Interviewer: The target is a bacterial PqqD family protein, with this sequence: MFAWEGTPSRKQGVWLRQVGDENAVYDPTHEAVHLLNDTALAIWDLCDGGTRPDEMVGAICQLTGLPIDVVSEDVERILTEFDSAHLVVWPVASG

The starting nanobody, numbered sequentially along its chain, is: QVQLVESGGGLVQPGRSLRLSCAASGYDIGISITAWYRQAPGKQRELVASIFGSGGTNYADSVKGRFTISRDNGKNTVYLQMNSLKPEDTAVYYCNVSIREYWGQGTQVTVSS

This is the structural model for those sequences.
């Protein structure tokens, strides 16, 4: 079970850009660049306000062919990184 | 506005090849995940192949070794080279960009003797 419930959304005012051969999210408010590997790009794309983390795991497994345990760990880790960097917004938790 | 236009489908004999194209506009496929799906009559849509921004690829087991996904970022176009076609490959093939978000209209591939 993931530490978060709900459907995260990408924060407004940050952008996905290609930087050389890599892809990155630029946050102009914090003047920060966050490099994203393929799995992180997929998770970023799914942070659309309508996808729960367990649904992200299913979609990414389908697209990558990776084992569910590997993808589950990646989703948890990468969402933690996005949250810590203030790149995503979470809905208010329900009781 | 994002548009995806598939082409290259048709009727071919078993063992032959086709190349599908998906031309994108309004979206940069070089920074996204692009995939080909297919749906045969009475079946659920299934993933055929995917290609990531890094160039990494994945294939369904049923097409591995026969199909190749590729892209040309300069033309903003994704391709599916389908070799050694079988009757069970008969389906409408759909191009998808940005996981779950943008879909083409589909192109029919029919493999029949």

Designer: All the structures and binding changes here are computed predictions, and none is confirmed by measurement.

Interviewer: The first step is Asn58→Ser in the nanobody's CDR2. Asn58 rests against the target's Leu63 and Thr64 and hydrogen-bonds to the Leu63 backbone. What happens?

Designer: The variant is expected to be a weaker binder, so the starting design remains the parent. The prediction gives it no reliable placement on the target. Serine is also polar, but may be too short to do what asparagine does here.

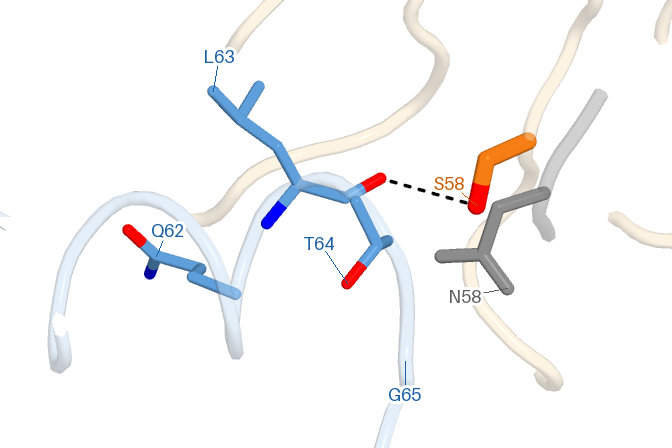
Asn58→Ser beside the target's Gln62, Leu63, Thr64 and Gly65, with the old side chain gray, the new one orange and target residues blue. In every panel, a dashed line is a polar contact in that particular model; the discussion ignores those that don't recur across predictions.

Interviewer: What about Gly56→Ser, in the same loop? The glycine has no consistent contact with the target.

Designer: This one is expected to be a stronger binder and becomes the parent. Ser56 forms a hydrogen bond to the target's Asp38. A hydroxyl suits an acidic neighbor, and the added bond probably helps hold the loop against it.

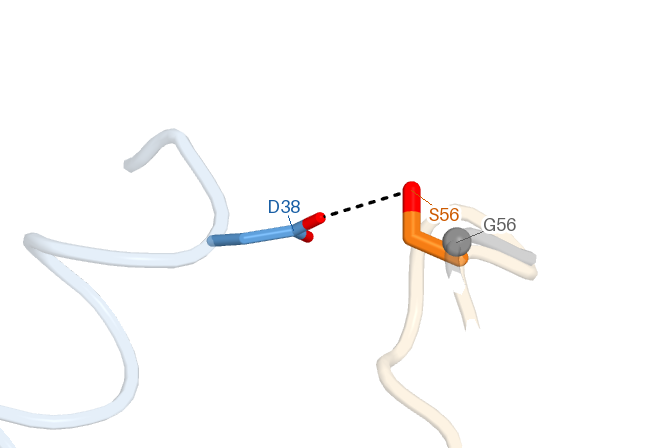
Gly56→Ser with the target's Asp38.

Interviewer: Ile33 in CDR1 lies against the target's Leu41 and Ala42. How does Ile33→Leu fare?

Designer: It is expected to be a weaker binder, and Ile33 stays. The leucine meets the target's Leu63 instead and makes a backbone hydrogen bond to Asp45, while the nanobody's Arg100 loses its packing against Thr51. Both side chains are hydrophobic and equal in size, so isoleucine's branching pattern probably fits better.

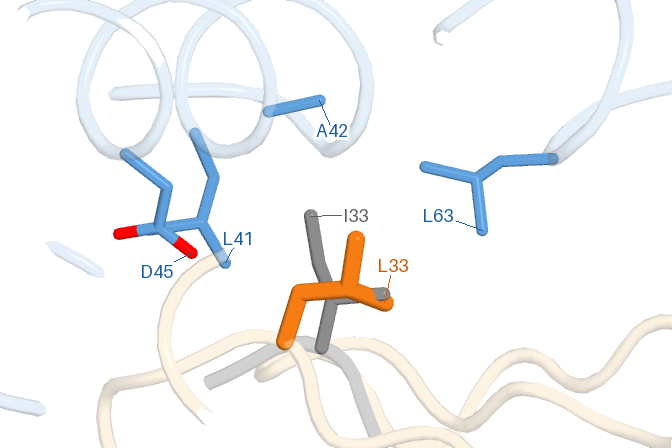
Ile33→Leu among the target's Leu41, Ala42, Asp45 and Leu63.

Interviewer: Next is Phe52→Ile in CDR2, where the ring touches the target's Asp38, Leu63 and Thr64.

Designer: A much weaker binder is expected, so the phenylalanine is kept. Isoleucine retains only the Asp38 contact, and the nanobody's Arg100 no longer nestles against Leu46 and Thr51. The broad ring seems to span a gap that a smaller hydrophobic group cannot.

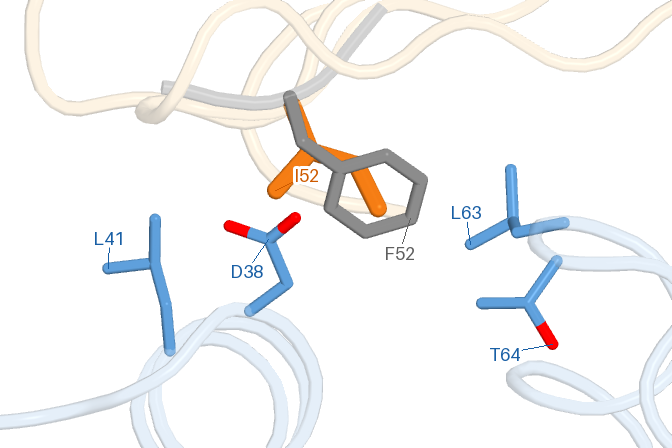
Phe52→Ile with the target's Asp38, Leu41, Leu63 and Thr64.

Interviewer: And Ile33→Lys, replacing the side chain that sits on the target's Leu41 and Ala42?

Designer: That is expected to be a far weaker binder, and the parent is unchanged. No dependable bound arrangement emerges. Burying a charge against nonpolar residues is generally costly, which may be the trouble.

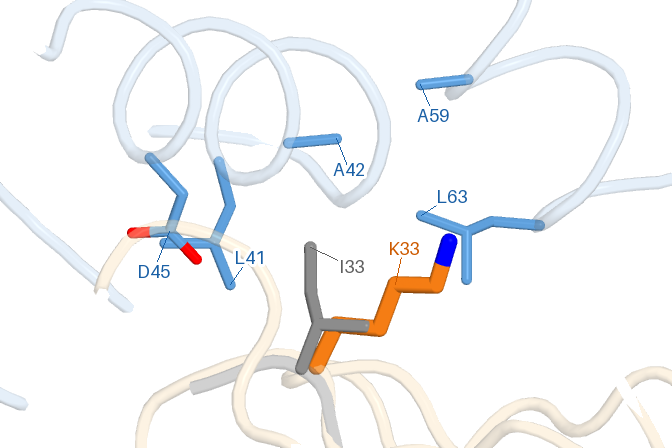
Ile33→Lys overlaid on the parent's pose, near the target's Leu41, Ala42, Asp45, Ala59 and Leu63.

Interviewer: Now a pair, Ile31→His/Arg100→Lys. Ile31 in CDR1 touches the target's Leu16 and Gln18. Arg100 in CDR3 lies along Leu46 and Thr51 and hydrogen-bonds to the latter.

Designer: Together they are expected to make a stronger binder, and both enter the parent. His31 contacts the target's Gln18 and Asp21, hydrogen-bonds to Gln18 and the Gly20 backbone, and bonds to Asn23 through its own backbone. Lys100 keeps the Leu46 contact and the Thr51 hydrogen bond, adding a salt bridge to Asp48. In CDR2, Ser54 gains a backbone hydrogen bond to Asp38 as Ser56 loses its bond there.

Histidine plausibly suits its polar surroundings, and lysine may place its charge better. Since they arrive together, neither can be given the credit.

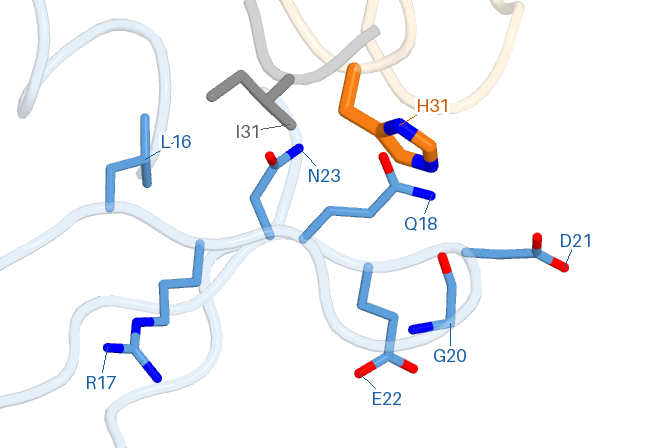
Ile31→His with the target's Leu16, Arg17, Gln18, Gly20, Asp21, Glu22 and Asn23.

Interviewer: What does Gly30→Thr do? This CDR1 glycine makes no lasting contact with the target.

Designer: The variant is expected to be about as strong a binder as the parent, and is not carried forward. Threonine only grazes the target's Gln18, apparently too lightly to matter.

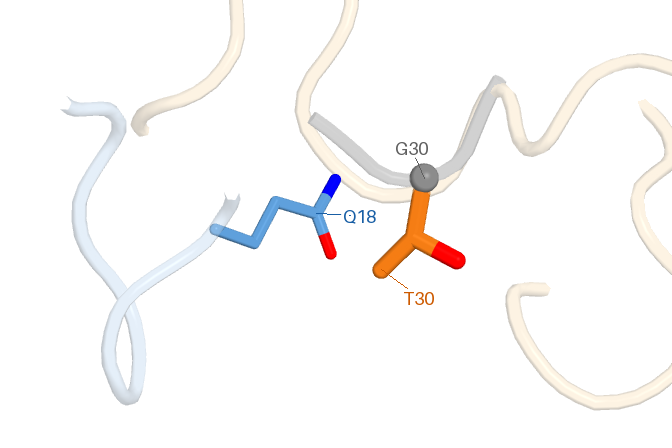
Gly30→Thr near the target's Gln18.

Interviewer: Ser50 in CDR2 hydrogen-bonds to the backbone of the target's Leu63. What comes of Ser50→Trp?

Designer: It is expected to be a much weaker binder, so serine stays. The model cannot settle on how this variant sits. Tryptophan's large ring system probably has no room so close to the target's backbone.

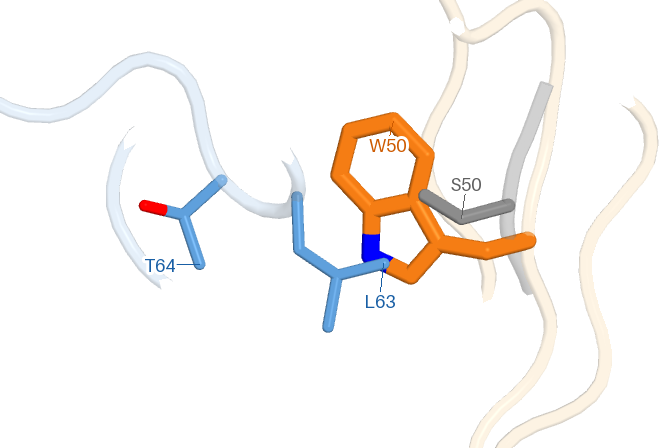
Ser50→Trp with the target's Leu63 and Thr64.

Interviewer: Then Ile99→Leu in CDR3. The isoleucine is tucked among the target's Ala42, Asp45, Leu46 and Leu63.

Designer: The expectation is a far weaker binder, and Ile99 is retained. With no trustworthy complex predicted, there are no new contacts to explain it. My inference is that this mostly hydrophobic site is sensitive to shape, since the mutation only moves a branch point.

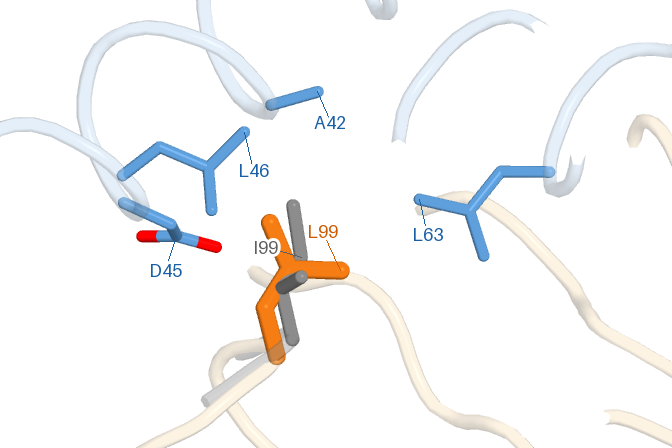
Ile99→Leu among the target's Ala42, Asp45, Leu46 and Leu63.

Interviewer: Its neighbor Ser98 just brushes the target's Asp45. How about Ser98→Tyr?

Designer: That is also expected to be a much weaker binder and is set aside. Its position on the target is uncertain, but the ring may crowd the helix carrying Asp45. A light contact does not necessarily mean there is space to fill.

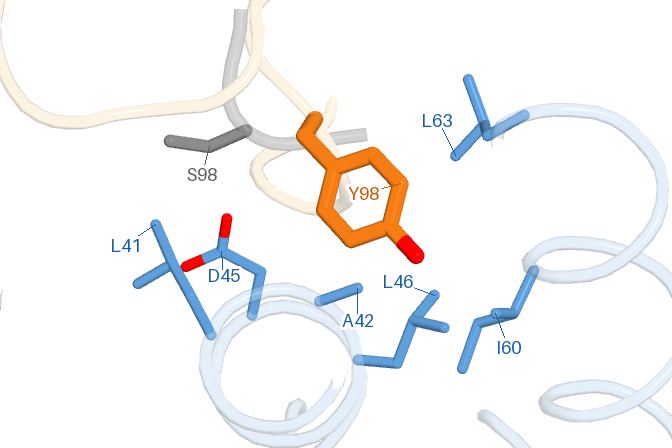
Ser98→Tyr overlaid on the parent's pose, with the target's Leu41, Ala42, Asp45, Leu46, Ile60 and Leu63.

Interviewer: Lys100 touches the target's Leu46, pairs with Asp48 and hydrogen-bonds to Thr51. What follows from Lys100→Ser?

Designer: A far weaker binder is expected, so lysine remains. Serine holds none of those contacts, and the nanobody's Ser54 loses its backbone bond to Asp38. Lysine and the earlier arginine both reach Leu46 and Thr51, which suggests that length matters here, probably along with positive charge.

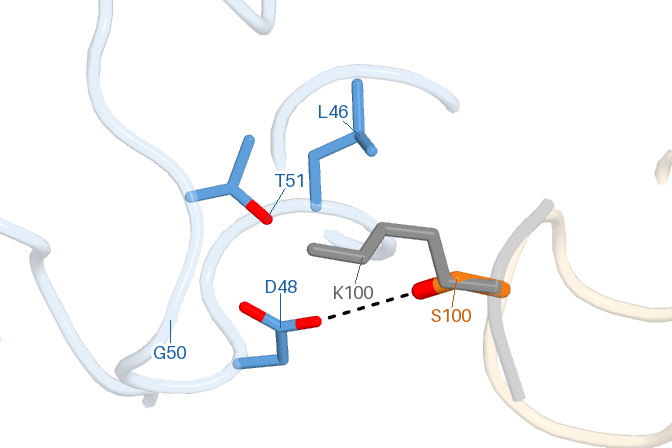
Lys100→Ser with the target's Leu46, Asp48, Gly50 and Thr51.

Interviewer: What about Phe52→Ser, swapping the ring that meets the target's Asp38, Leu63 and Thr64 for a hydroxyl?

Designer: The result is expected to be a much weaker binder, and Phe52 stays. Serine touches and hydrogen-bonds to Asp38 but misses Leu63 and Thr64. The nanobody's Ile33 shifts from Leu41 and Ala42 to Leu63, and its Asn58 loses packing against Leu63. As with isoleucine, the missing ring is the likely cause, and a new hydrogen bond does not compensate.

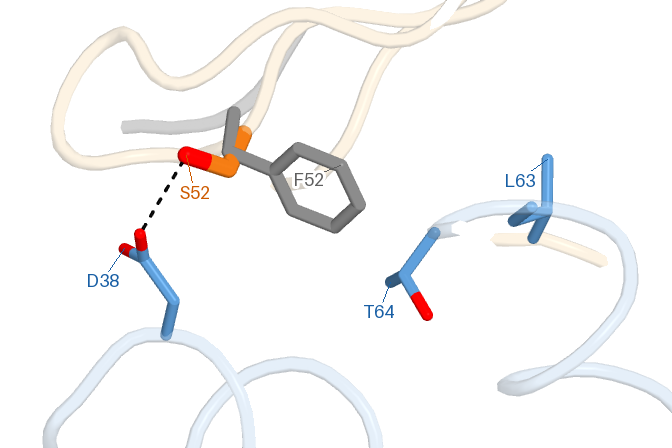
Phe52→Ser with the target's Asp38, Leu63 and Thr64.

Interviewer: Next comes Ser50→Ala, at the residue that hydrogen-bonds to the backbone of the target's Leu63.

Designer: This variant is expected to be a stronger binder, and it takes over as the parent. Alanine gives up the bond and only lightly touches Leu63, so the contacts alone do not explain the gain. Perhaps a methyl group is cheaper to bury than a hydroxyl. Together with the tryptophan result, this points to a tight space that favors something small and nonpolar.

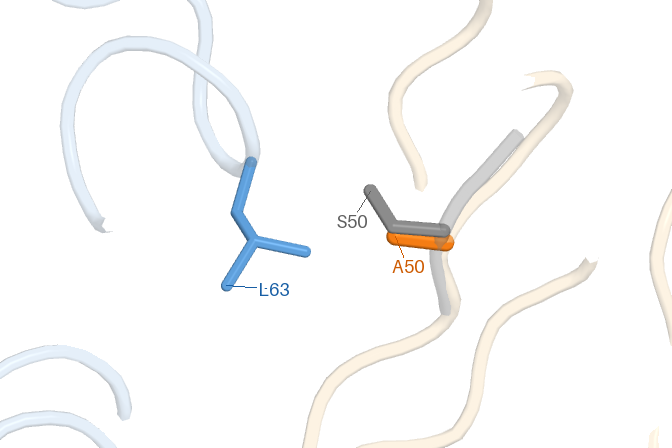
Ser50→Ala beside the target's Leu63.

Interviewer: Ile29 in CDR1 makes only glancing contact with the target's Gln18. What does Ile29→Trp bring?

Designer: It is expected to be a far weaker binder and is not kept. Tryptophan finds no steady partner on the target. The nanobody's Lys100 gains a hydrogen bond to the Gly50 backbone, but His31 loses Asp21 and Asn23, and Gly53 loses its backbone bond to Asp38. The bulky ring may reshape CDR1 and disturb the adjacent loop.

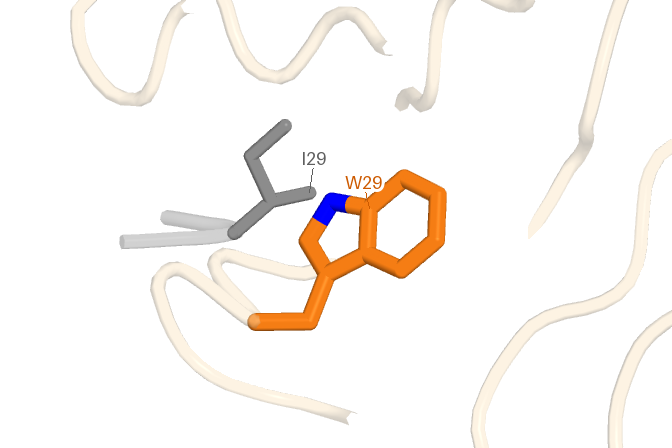
Ile29→Trp, with no target residue close enough to be drawn.

Interviewer: And Gly53→Val in CDR2, where the glycine's backbone hydrogen-bonds to the target's Asp38?

Designer: We expect a weaker binder, so glycine stays. Valine leans on the target's Leu41, but the Asp38 bond disappears. The nanobody's Ile33 loses Leu41, and His31 loses Asp21 and Asn23. The added side chain seems to gain its contact by displacing its neighbors.

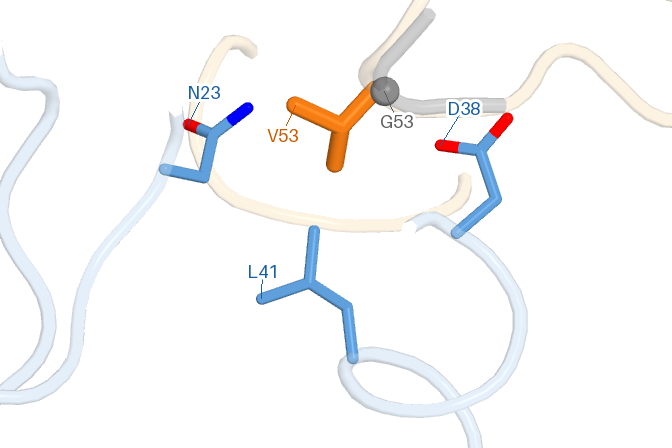
Gly53→Val with the target's Asn23, Asp38 and Leu41.

Interviewer: Glu101 in CDR3 forms a salt bridge with the target's Arg10. What happens with Glu101→Arg?

Designer: That variant is expected to be a much weaker binder, leaving the parent in place. It puts a positive charge beside Arg10, probably turning attraction into repulsion. The nanobody's His31 also rearranges, touching Arg17 and hydrogen-bonding to Asn23 and the Gln18 backbone, while losing Asp21 and its own backbone bond to Asn23. Its Ile33 loses Leu41.

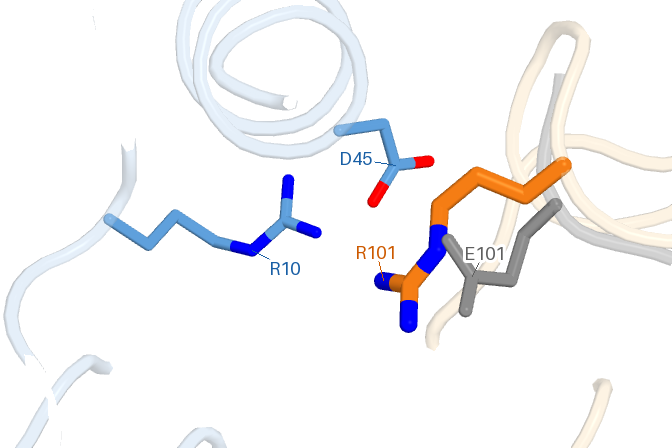
Glu101→Arg with the target's Arg10 and Asp45.

Interviewer: Which design comes out best overall?

Designer: The one carrying Ile31→His/Ser50→Ala/Gly56→Ser/Arg100→Lys. It is expected to be a much stronger binder than the starting nanobody, and its interface is predicted with confidence. Its sequence is: QVQLVESGGGLVQPGRSLRLSCAASGYDIGHSITAWYRQAPGKQRELVAAIFGSGSTNYADSVKGRFTISRDNGKNTVYLQMNSLKPEDTAVYYCNVSIKEYWGQGTQVTVSS

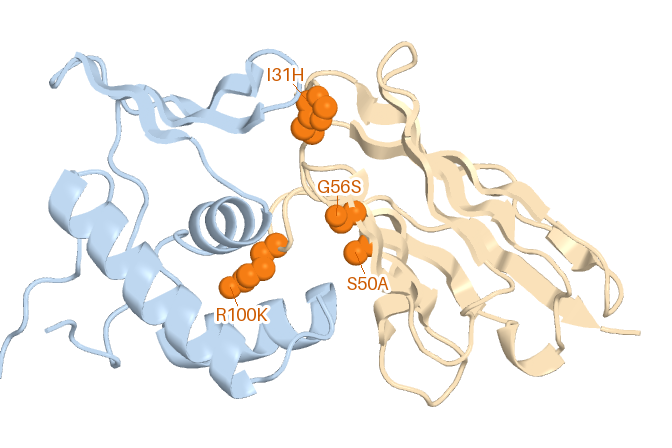
The final complex, with the target pale blue, the nanobody pale orange and the side chains that differ from the start as orange spheres.

Interviewer: So what does this target want from a binder?

Designer: The predictions favor closely fitted hydrophobic side chains on its helices. On the nanobody, that means isoleucine at 33 against the target's Leu41 and Ala42, isoleucine at 99 among Ala42, Leu46 and Leu63, and phenylalanine at 52 spanning Asp38, Leu63 and Thr64. Framework Leu47 also covers the target's Gln62 and Leu63, though it is untested. Position 50 does best with a small, nonpolar alanine.

Around that core, they favor matched polar groups. The nanobody's Asn58 bonds to the Leu63 backbone, and its Gly53 and Ser54 bond to Asp38. Serine is preferred to glycine at 56, although its own Asp38 bond does not persist. Position 100 wants a long, positive side chain near the target's Asp48 and Thr51, and 101 an acidic one facing Arg10. Histidine at 31 suits the polar patch around Gln18, Asp21 and Asn23, though its predicted benefit is seen only together with Lys100.

The predictions argue against large rings at nanobody positions 29, 50 and 98, valine at 53, and smaller side chains at 52, 58 and 100. They also disfavor positive charge at 33 or 101, and even the seemingly mild exchange of isoleucine for leucine at 33 or 99.